Researcher: The target is bacterial 50S ribosomal protein L17: MSQRPKAPTFGRIKKRRESMVRNLVLSVILYEKVTTTITKAKAALPMLERLTHRAKTGDLAAKHYLMQRLFNNELLVKKLIKEIAPRYAKKTGGYLRVIKLKPRVGDNAALARIEYV

The starting nanobody, numbered sequentially along its chain, is: QVQLVESGGGLVQPGGSLRLSCAASGFTVSDYHLAWFRQAPGKEREGVSWLIGANGYTTYVDSVKDRFTISRHNANNTVYLQMNMLKPEDTAIYYCAAVGLSSLNFGRDGFDYWGQGTQVTVSS

Co-folded model of the target and the binder:
Amino acid sequence: MSQRPKAPTFGRIKKRRESMVRNLVLSVILYEKVTTTITKAKAALPMLERLTHRAKTGDLAAKHYLMQRLFNNELLVKKLIKEIAPRYAKKTGGYLRVIKLKPRVGDNAALARIEYV
Amino acid sequence: QVQLVESGGGLVQPGGSLRLSCAASGFTVSDYHLAWFRQAPGKEREGVSWLIGANGYTTYVDSVKDRFTISRHNANNTVYLQMNMLKPEDTAIYYCAAVGLSSLNFGRDGFDYWGQGTQVTVSS
């Protein structure tokens, strides 16, 4: 009997990408301005916009949603709800921006800054 | 070798104030996330206040907000917890804690370095 193929590597690549995006999202909530590669910044932007928008209601349902998405990081969920989101009470989107930066010296990586407006 | 040494605990009446100090050695306090935890008799150790490393962001558990202030003084490599309007419910052993800036976990299990604790007792 021939051996079945190994589990598809696509799941491992997606899981690693999600972990890197997760950590970037948490860092942006914590520091509000983060330099990273443009690829990572563009990947994190939609999630940060959605989480920030959801945080504006500040109710228990929003807290539950954010706790699940931010991996039970209660400190950062609290910061998002009580400190960040209230700044944007009159906006319906556009809470963050991505600014392309000069490439990093040495490896010439394409850099960007993702930050709250 | 990393060490954290708390001091400043003691007995105080309700409504009183205390200032806890945490002298750090073996690392620079500005390069770490810093926190105070406390453990009341028969309870689990719980976070009280946090000071996030490079950006200086501070936050507090709701029960102490507006009464406690965490700060750091880089020149003497010390972390402080100013405790005002103390209540009997604040009676606990208070612990200073630190973790490197790469950490994003701020619960008890997310901190690598701990002091031995200082007792705070609030009673009439």

Modeller: Every structure and binding outcome here is computed, not measured.

Researcher: In the binder's CDR2, N55 hydrogen-bonds to the backbone of target L30 and rests against target Y31. What is your verdict on N55L?

Modeller: Very unfavourable; predicted binding falls sharply, and no reliable complex emerges. Leucine is about the size of asparagine, but its side chain cannot form hydrogen bonds, so the link to the L30 backbone probably matters.

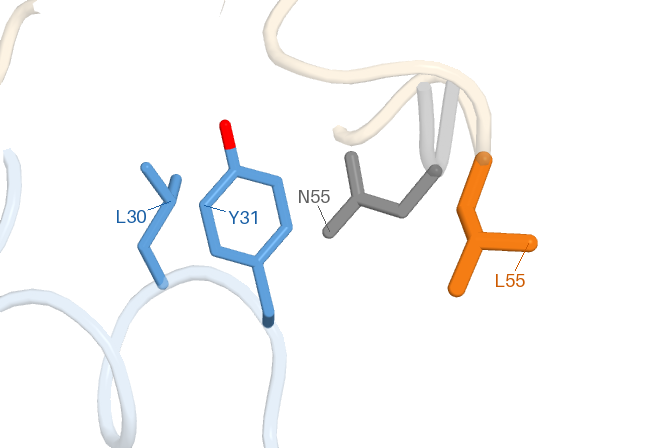
N55L beside target L30 and Y31, with the old side chain gray, the new one orange and target residues blue. In every panel, a dashed line is a polar contact in that particular model; some don't hold up in repeat predictions, and the text doesn't count them.

Researcher: Binder L104, in CDR3, lies against target N23 and L26, and its backbone hydrogen-bonds to target N73. Is L104I an improvement over the parent?

Modeller: No, it is predicted to be a big step backward, with no dependable binding mode. Isoleucine is just as hydrophobic, but it branches next to the backbone, which may distort the loop or fit this surface poorly.

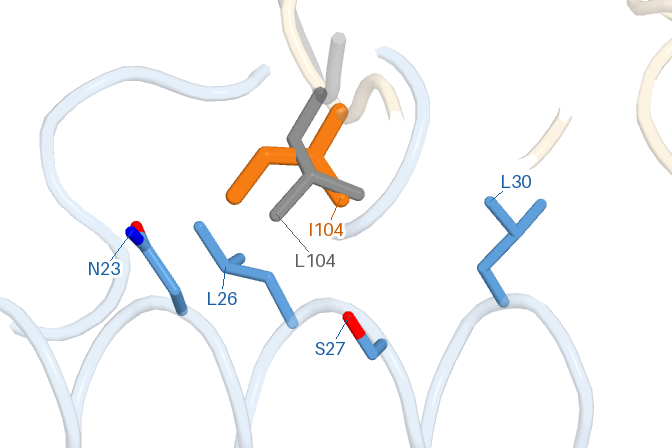
L104I with target N23, L26, S27 and L30.

Researcher: Nearby in CDR3, F106 contacts target L30 and L75. Predict the effect of F106D on complex formation.

Modeller: Complex formation is predicted to be strongly disfavoured, and the binder's placement becomes uncertain. Aspartate probably fails because it replaces a hydrophobic ring with a charge that is costly to bury against two leucines.

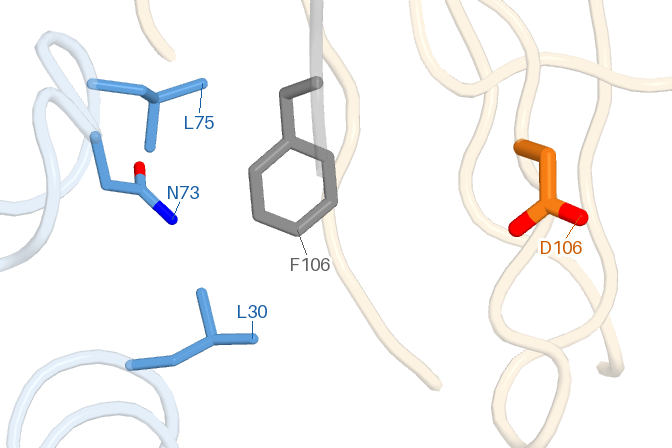
F106D overlaid on the parent's pose, with target L30, N73 and L75.

Researcher: Take N55W with L101W. Binder N55 holds target L30 and Y31, while L101 in CDR3 only grazes Y31. Tell me if the pair compromises binding.

Modeller: Yes, predicted binding is severely compromised, and no convincing arrangement remains. Two bulky rings may crowd target Y31, and the asparagine's bond is sacrificed, but I cannot separate the two mutations' effects.

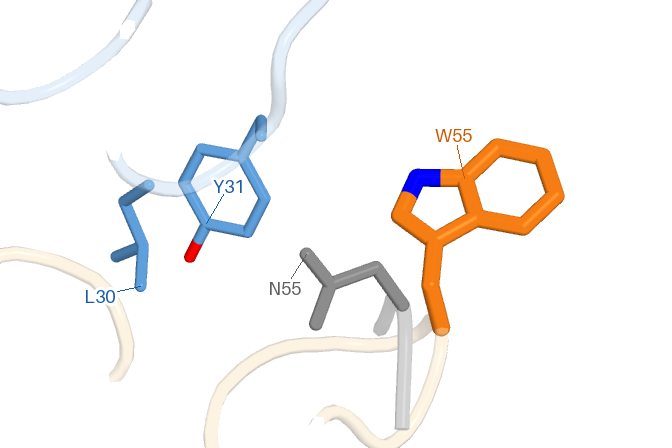
N55W overlaid on the parent's pose, with target L30 and Y31.

Researcher: N55R puts a long, charged side chain in place of that same asparagine by target L30 and Y31. Does it compromise recognition?

Modeller: Yes, predicted recognition suffers, though less than with leucine. R55 hydrogen-bonds to the backbone of target Y31, giving up both the L30 bond and the packing on Y31. A hydrogen-bond donor seems to help here, but arginine may be too long to reproduce asparagine's geometry.

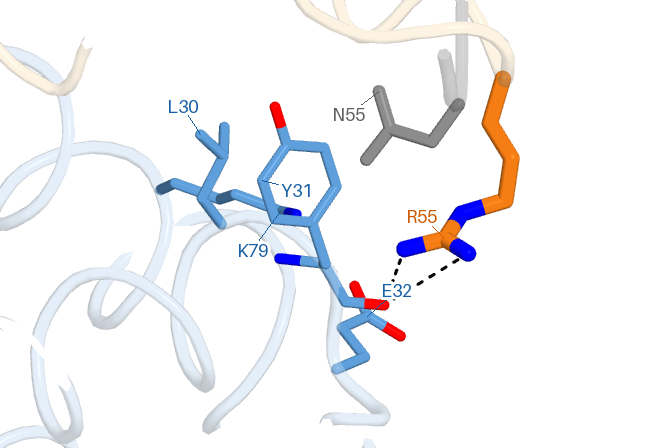
N55R with target L30, Y31, E32 and K79.

Researcher: Binder I52, in CDR2, sits against target L30 and Y31, the residues N55 also touches. How would you classify I52K with N55I for affinity?

Modeller: Strongly affinity-reducing in the prediction, with no trustworthy pose. The pair puts a charge on a hydrophobic patch and removes a hydrogen-bonding side chain. Either could be responsible.

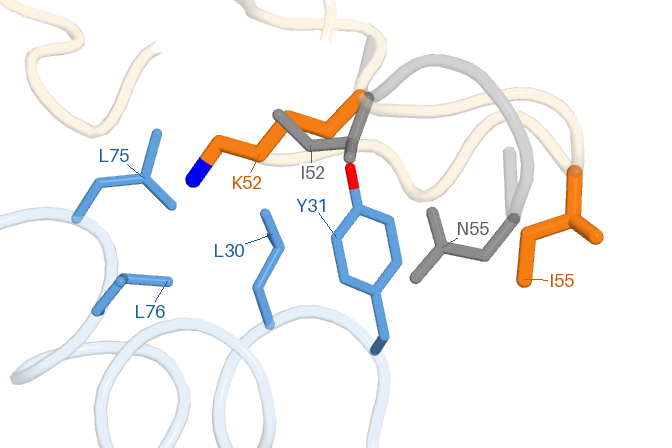
N55I and I52K overlaid on the parent's pose, with target L30, Y31, L75 and L76.

Researcher: Y57, in the binder's CDR2, leans on target K79 and E83 and hydrogen-bonds to E83. What is your verdict on Y57W?

Modeller: Favourable; predicted binding goes up, and this design becomes the parent. W57 keeps those contacts, including the hydrogen bond, and also reaches target L30 and L75. The larger indole probably helps by covering both leucines while still offering a donor to the glutamate.

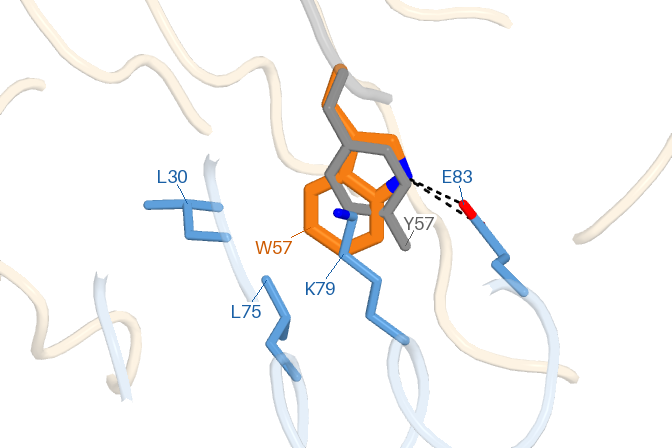
Y57W with target L30, L75, K79 and E83.

Researcher: Binder W57 now spans target L30, L75, K79 and E83, whereas D112 in CDR3 has no consistent contact. Does W57F with D112K improve on the parent?

Modeller: No, the prediction is a step backward. F57 lies against only target K78 and K79, and K112 makes no lasting contact. Binder A54 also loses its packing on Y31, N55 its bond to L30, and D62 its salt bridge to K78. A smaller ring with no donor could explain this, though the charge reversal may contribute.

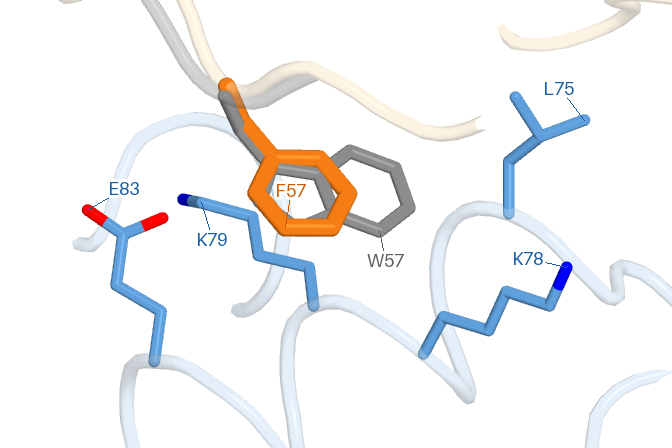
W57F with target L75, K78, K79 and E83, the parent overlaid on the new pose.

Researcher: Binder W50, in CDR2, rests on target L75. What do you predict for complex formation with W50M?

Modeller: It is predicted to be heavily disfavoured. M50 still touches L75, so the contacts alone don't explain the loss. The broad, rigid tryptophan may fill space or brace neighbouring binder residues in a way that flexible methionine cannot.

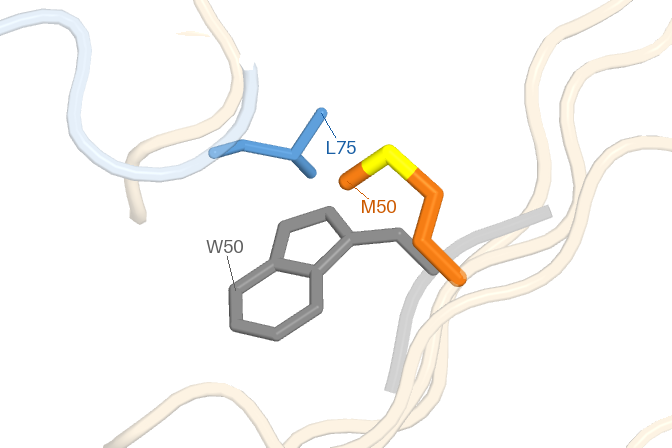
W50M with target L75.

Researcher: Back to binder L104, with its side chain on target N23 and L26 and its backbone bonded to N73. Tell me whether L104Y compromises binding.

Modeller: It doesn't; it strengthens predicted binding and is carried forward with W57. Y104 keeps L26 and the N73 bond, leaves N23, reaches target L76 and hydrogen-bonds to target S27. Binder A54 trades packing on Y31 for a backbone hydrogen bond to it, and F106 shifts from L30 to N73. The ring probably fills the space by L26 and L76 better, with its hydroxyl finding a polar partner.

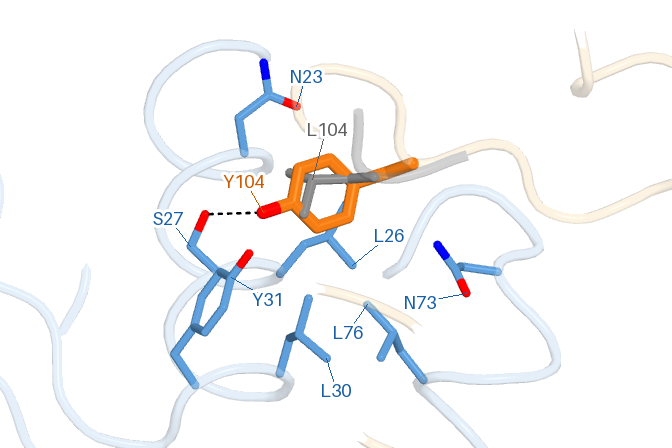
L104Y with target N23, L26, S27, L30, Y31, N73 and L76.

Researcher: In this parent, binder I52 touches target L30, and Y104 engages L26, S27, N73 and L76. Does I52V with Y104F compromise recognition?

Modeller: Yes, modelled recognition declines. V52 still touches L30. F104 keeps the N73 bond and lies against L26, S27 and L30, but loses L76 and the hydrogen bond to S27, while binder F106 leaves N73. Each mutation trims a side chain, and either might loosen the fit.

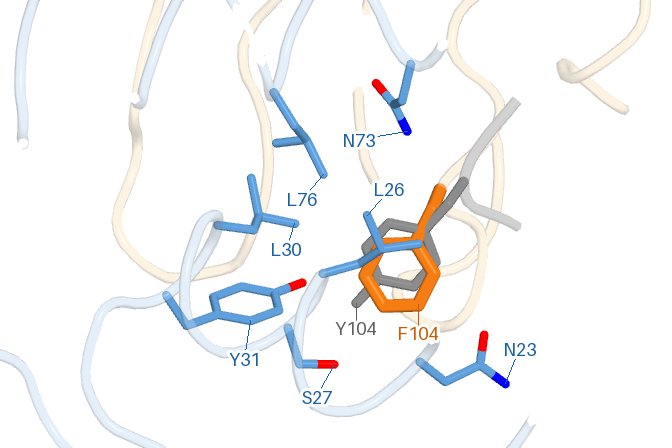
Y104F with target N23, L26, S27, L30, Y31, N73 and L76.

Researcher: Binder G53, in CDR2, just brushes target L30 and Y31, where N55 bonds and packs. Classify G53S with N55T for affinity.

Modeller: Markedly affinity-reducing, by prediction. S53 has no stable contact, and T55 keeps Y31 but loses the L30 bond. Binder H33 and L101 gain hydrogen bonds to Y31, A54 reverts from bonding to packing there, and F106 leaves N73. Threonine may be too short for asparagine's role, or serine may disturb the loop; the pair doesn't distinguish these.

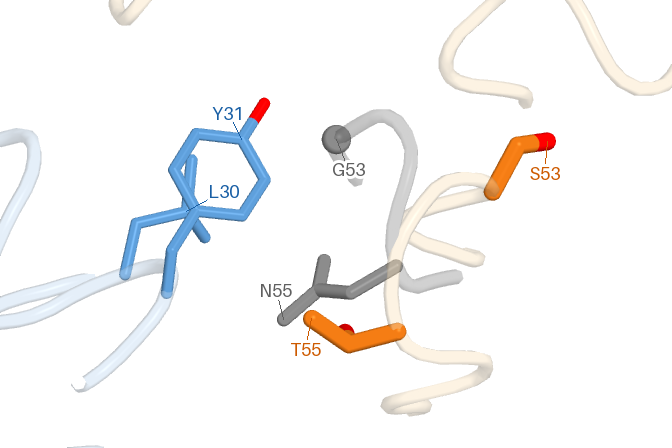
N55T and G53S with target L30 and Y31.

Researcher: What is your verdict on Y104S, at the binder tyrosine that packs against target L26 and L76 and bonds to S27 and N73?

Modeller: Very unfavourable; expected binding drops steeply. S104 retains only L26 and the backbone bond to N73. Binder L101 gains a backbone bond to Y31, but A54 loses its own, and N55 lets go of both L30 and Y31. A hydroxyl without the ring apparently lacks the reach and bulk this site needs.

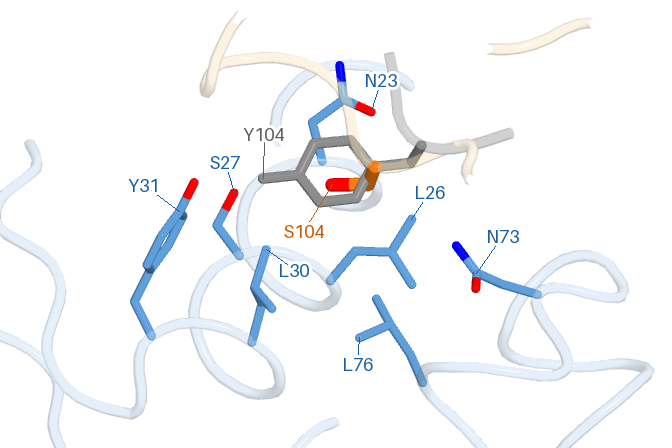
Y104S with target N23, L26, S27, L30, Y31, N73 and L76.

Researcher: Is Y104P, replacing the same tyrosine by target L26, S27, N73 and L76, an improvement over the parent?

Modeller: No, it is a large predicted setback. P104 keeps just the backbone bond to N73. That bond survives with serine too, so it seems insufficient without a substantial side chain. Proline may also constrain the loop.

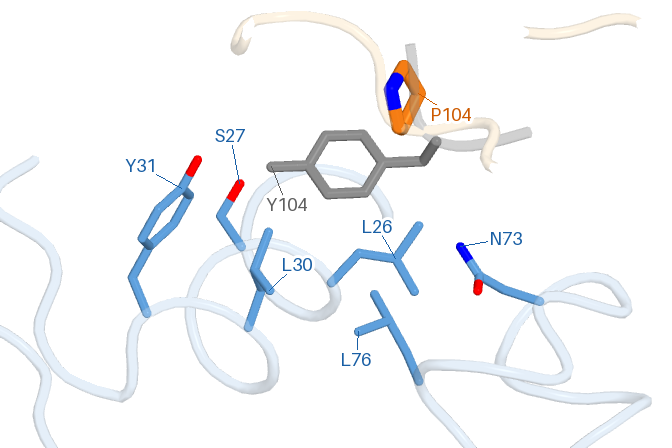
Y104P with target L26, S27, L30, Y31, N73 and L76.

Researcher: Predict complex formation with G53R alone, at the binder glycine that skims target L30 and Y31.

Modeller: It is predicted to be strongly disfavoured. R53 finds no steady partner. Binder A54 swaps its Y31 bond for packing, N55 comes off Y31 and F106 off N73, although H33 gains a bond to Y31 and Y104 touches L30. Glycine may permit a loop shape that side chains upset, which would also fit the design containing G53S.

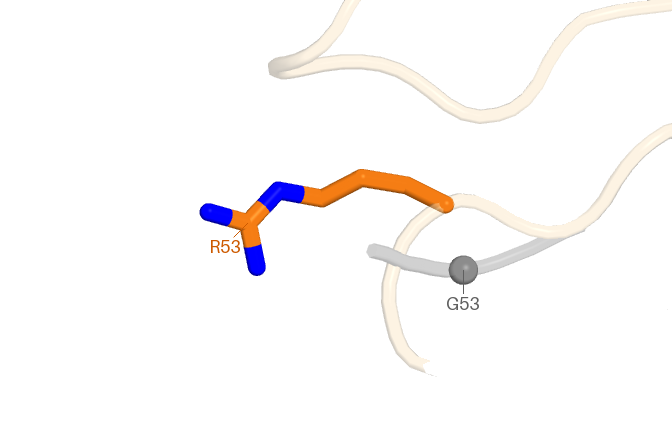
G53R, with the parent overlaid on the new pose.

Researcher: Binder W57 covers target L30, L75 and K79 and bonds to E83. Tell me if W57D compromises binding.

Modeller: Yes, severely in the prediction, which yields no credible complex. Aspartate might seem a partner for K79, but it would leave the leucines uncovered and probably repel E83.

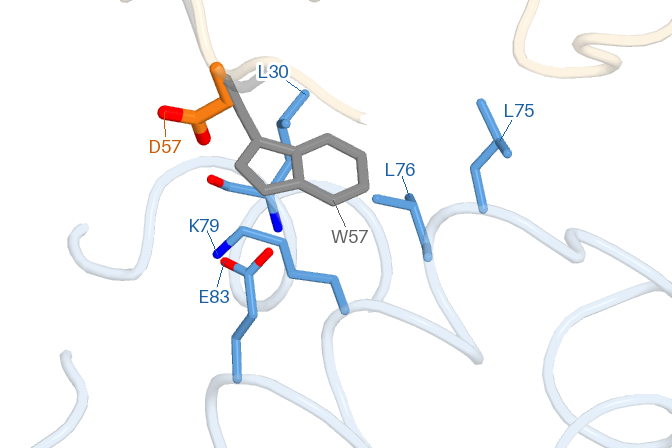
W57D overlaid on the parent's pose, with target L30, L75, L76, K79 and E83.

Researcher: Binder T58, in CDR2, makes only glancing contact with target E83. Does T58R compromise recognition?

Modeller: Yes, predicted recognition weakens. R58 remains marginal to E83 and forms no salt bridge. Binder Y104 gains L30 and F106 loses N73, but these shifts offer no clear explanation.

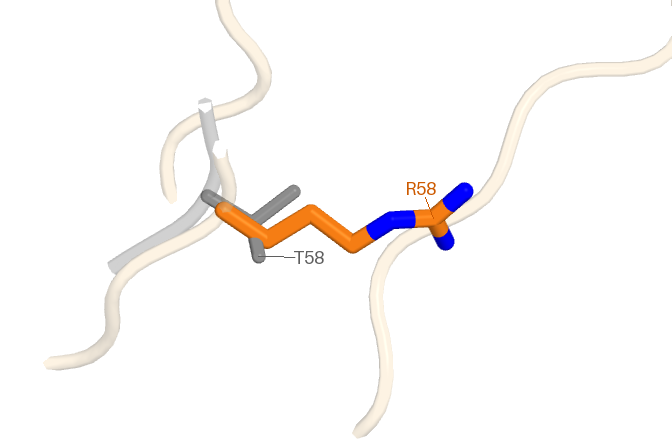
T58R on the binder's CDR2.

Researcher: In CDR2, binder I52 packs against target L30, and the backbone of A54 hydrogen-bonds to target Y31. Classify I52L with A54R for affinity.

Modeller: Affinity-enhancing in the prediction, so both are kept. L52 and R54 preserve those same contacts. Binder T59 gains a hydrogen bond to target K78, while Y104 loses its bond to S27, suggesting that bond is dispensable. The binder may settle into a better fit, but neither mutation can be credited alone.

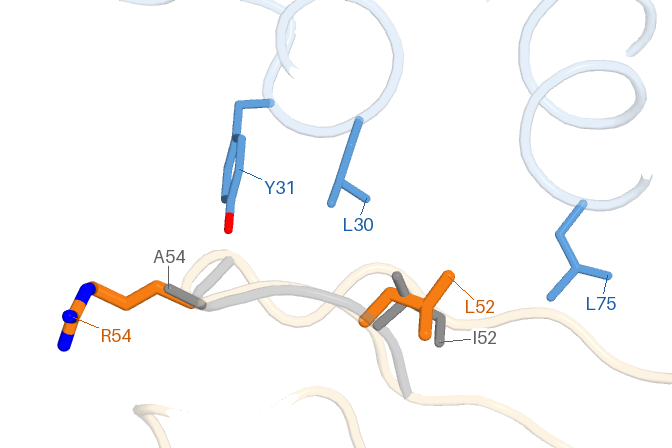
I52L and A54R with target L30, Y31 and L75.

Researcher: Which design is best overall?

Modeller: That one, carrying I52L, A54R, Y57W and L104Y. Its interface is confidently modelled, and it is predicted to bind far better than the starting nanobody: QVQLVESGGGLVQPGGSLRLSCAASGFTVSDYHLAWFRQAPGKEREGVSWLLGRNGWTTYVDSVKDRFTISRHNANNTVYLQMNMLKPEDTAIYYCAAVGLSSYNFGRDGFDYWGQGTQVTVSS

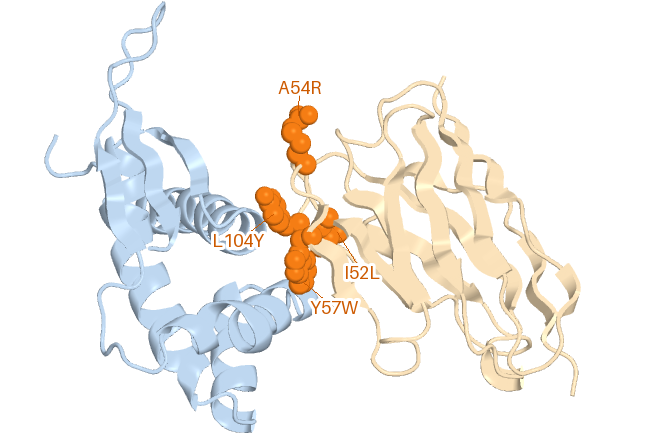
The whole final complex, with the target pale blue, the binder pale orange and side chains that differ from the start as orange spheres.

Researcher: What does this target want from a binder?

Modeller: The predictions favour broad hydrophobic cover of the target's helical leucines, edged with well-placed hydrogen bonds. Binder W57 spans L30 and L75 while bonding to E83, and Y104 covers L26 and L76 while its backbone holds N73. W50 and F106 add aromatic packing on L75, and an aliphatic residue at binder position 52 suits L30.

Around that core, the predictions favour N55 bonding to the target's L30 backbone, the backbone of binder residue 54 bonding to Y31, and binder T59 and Y60 holding target K78. Glycine is best kept at binder position 53.

They argue against replacing N55, shrinking the rings at binder positions 50, 57 and 104, putting isoleucine or proline at 104, or placing aspartate at 57 or 106. Nor do they reward arginine at 58 merely because a target glutamate is nearby.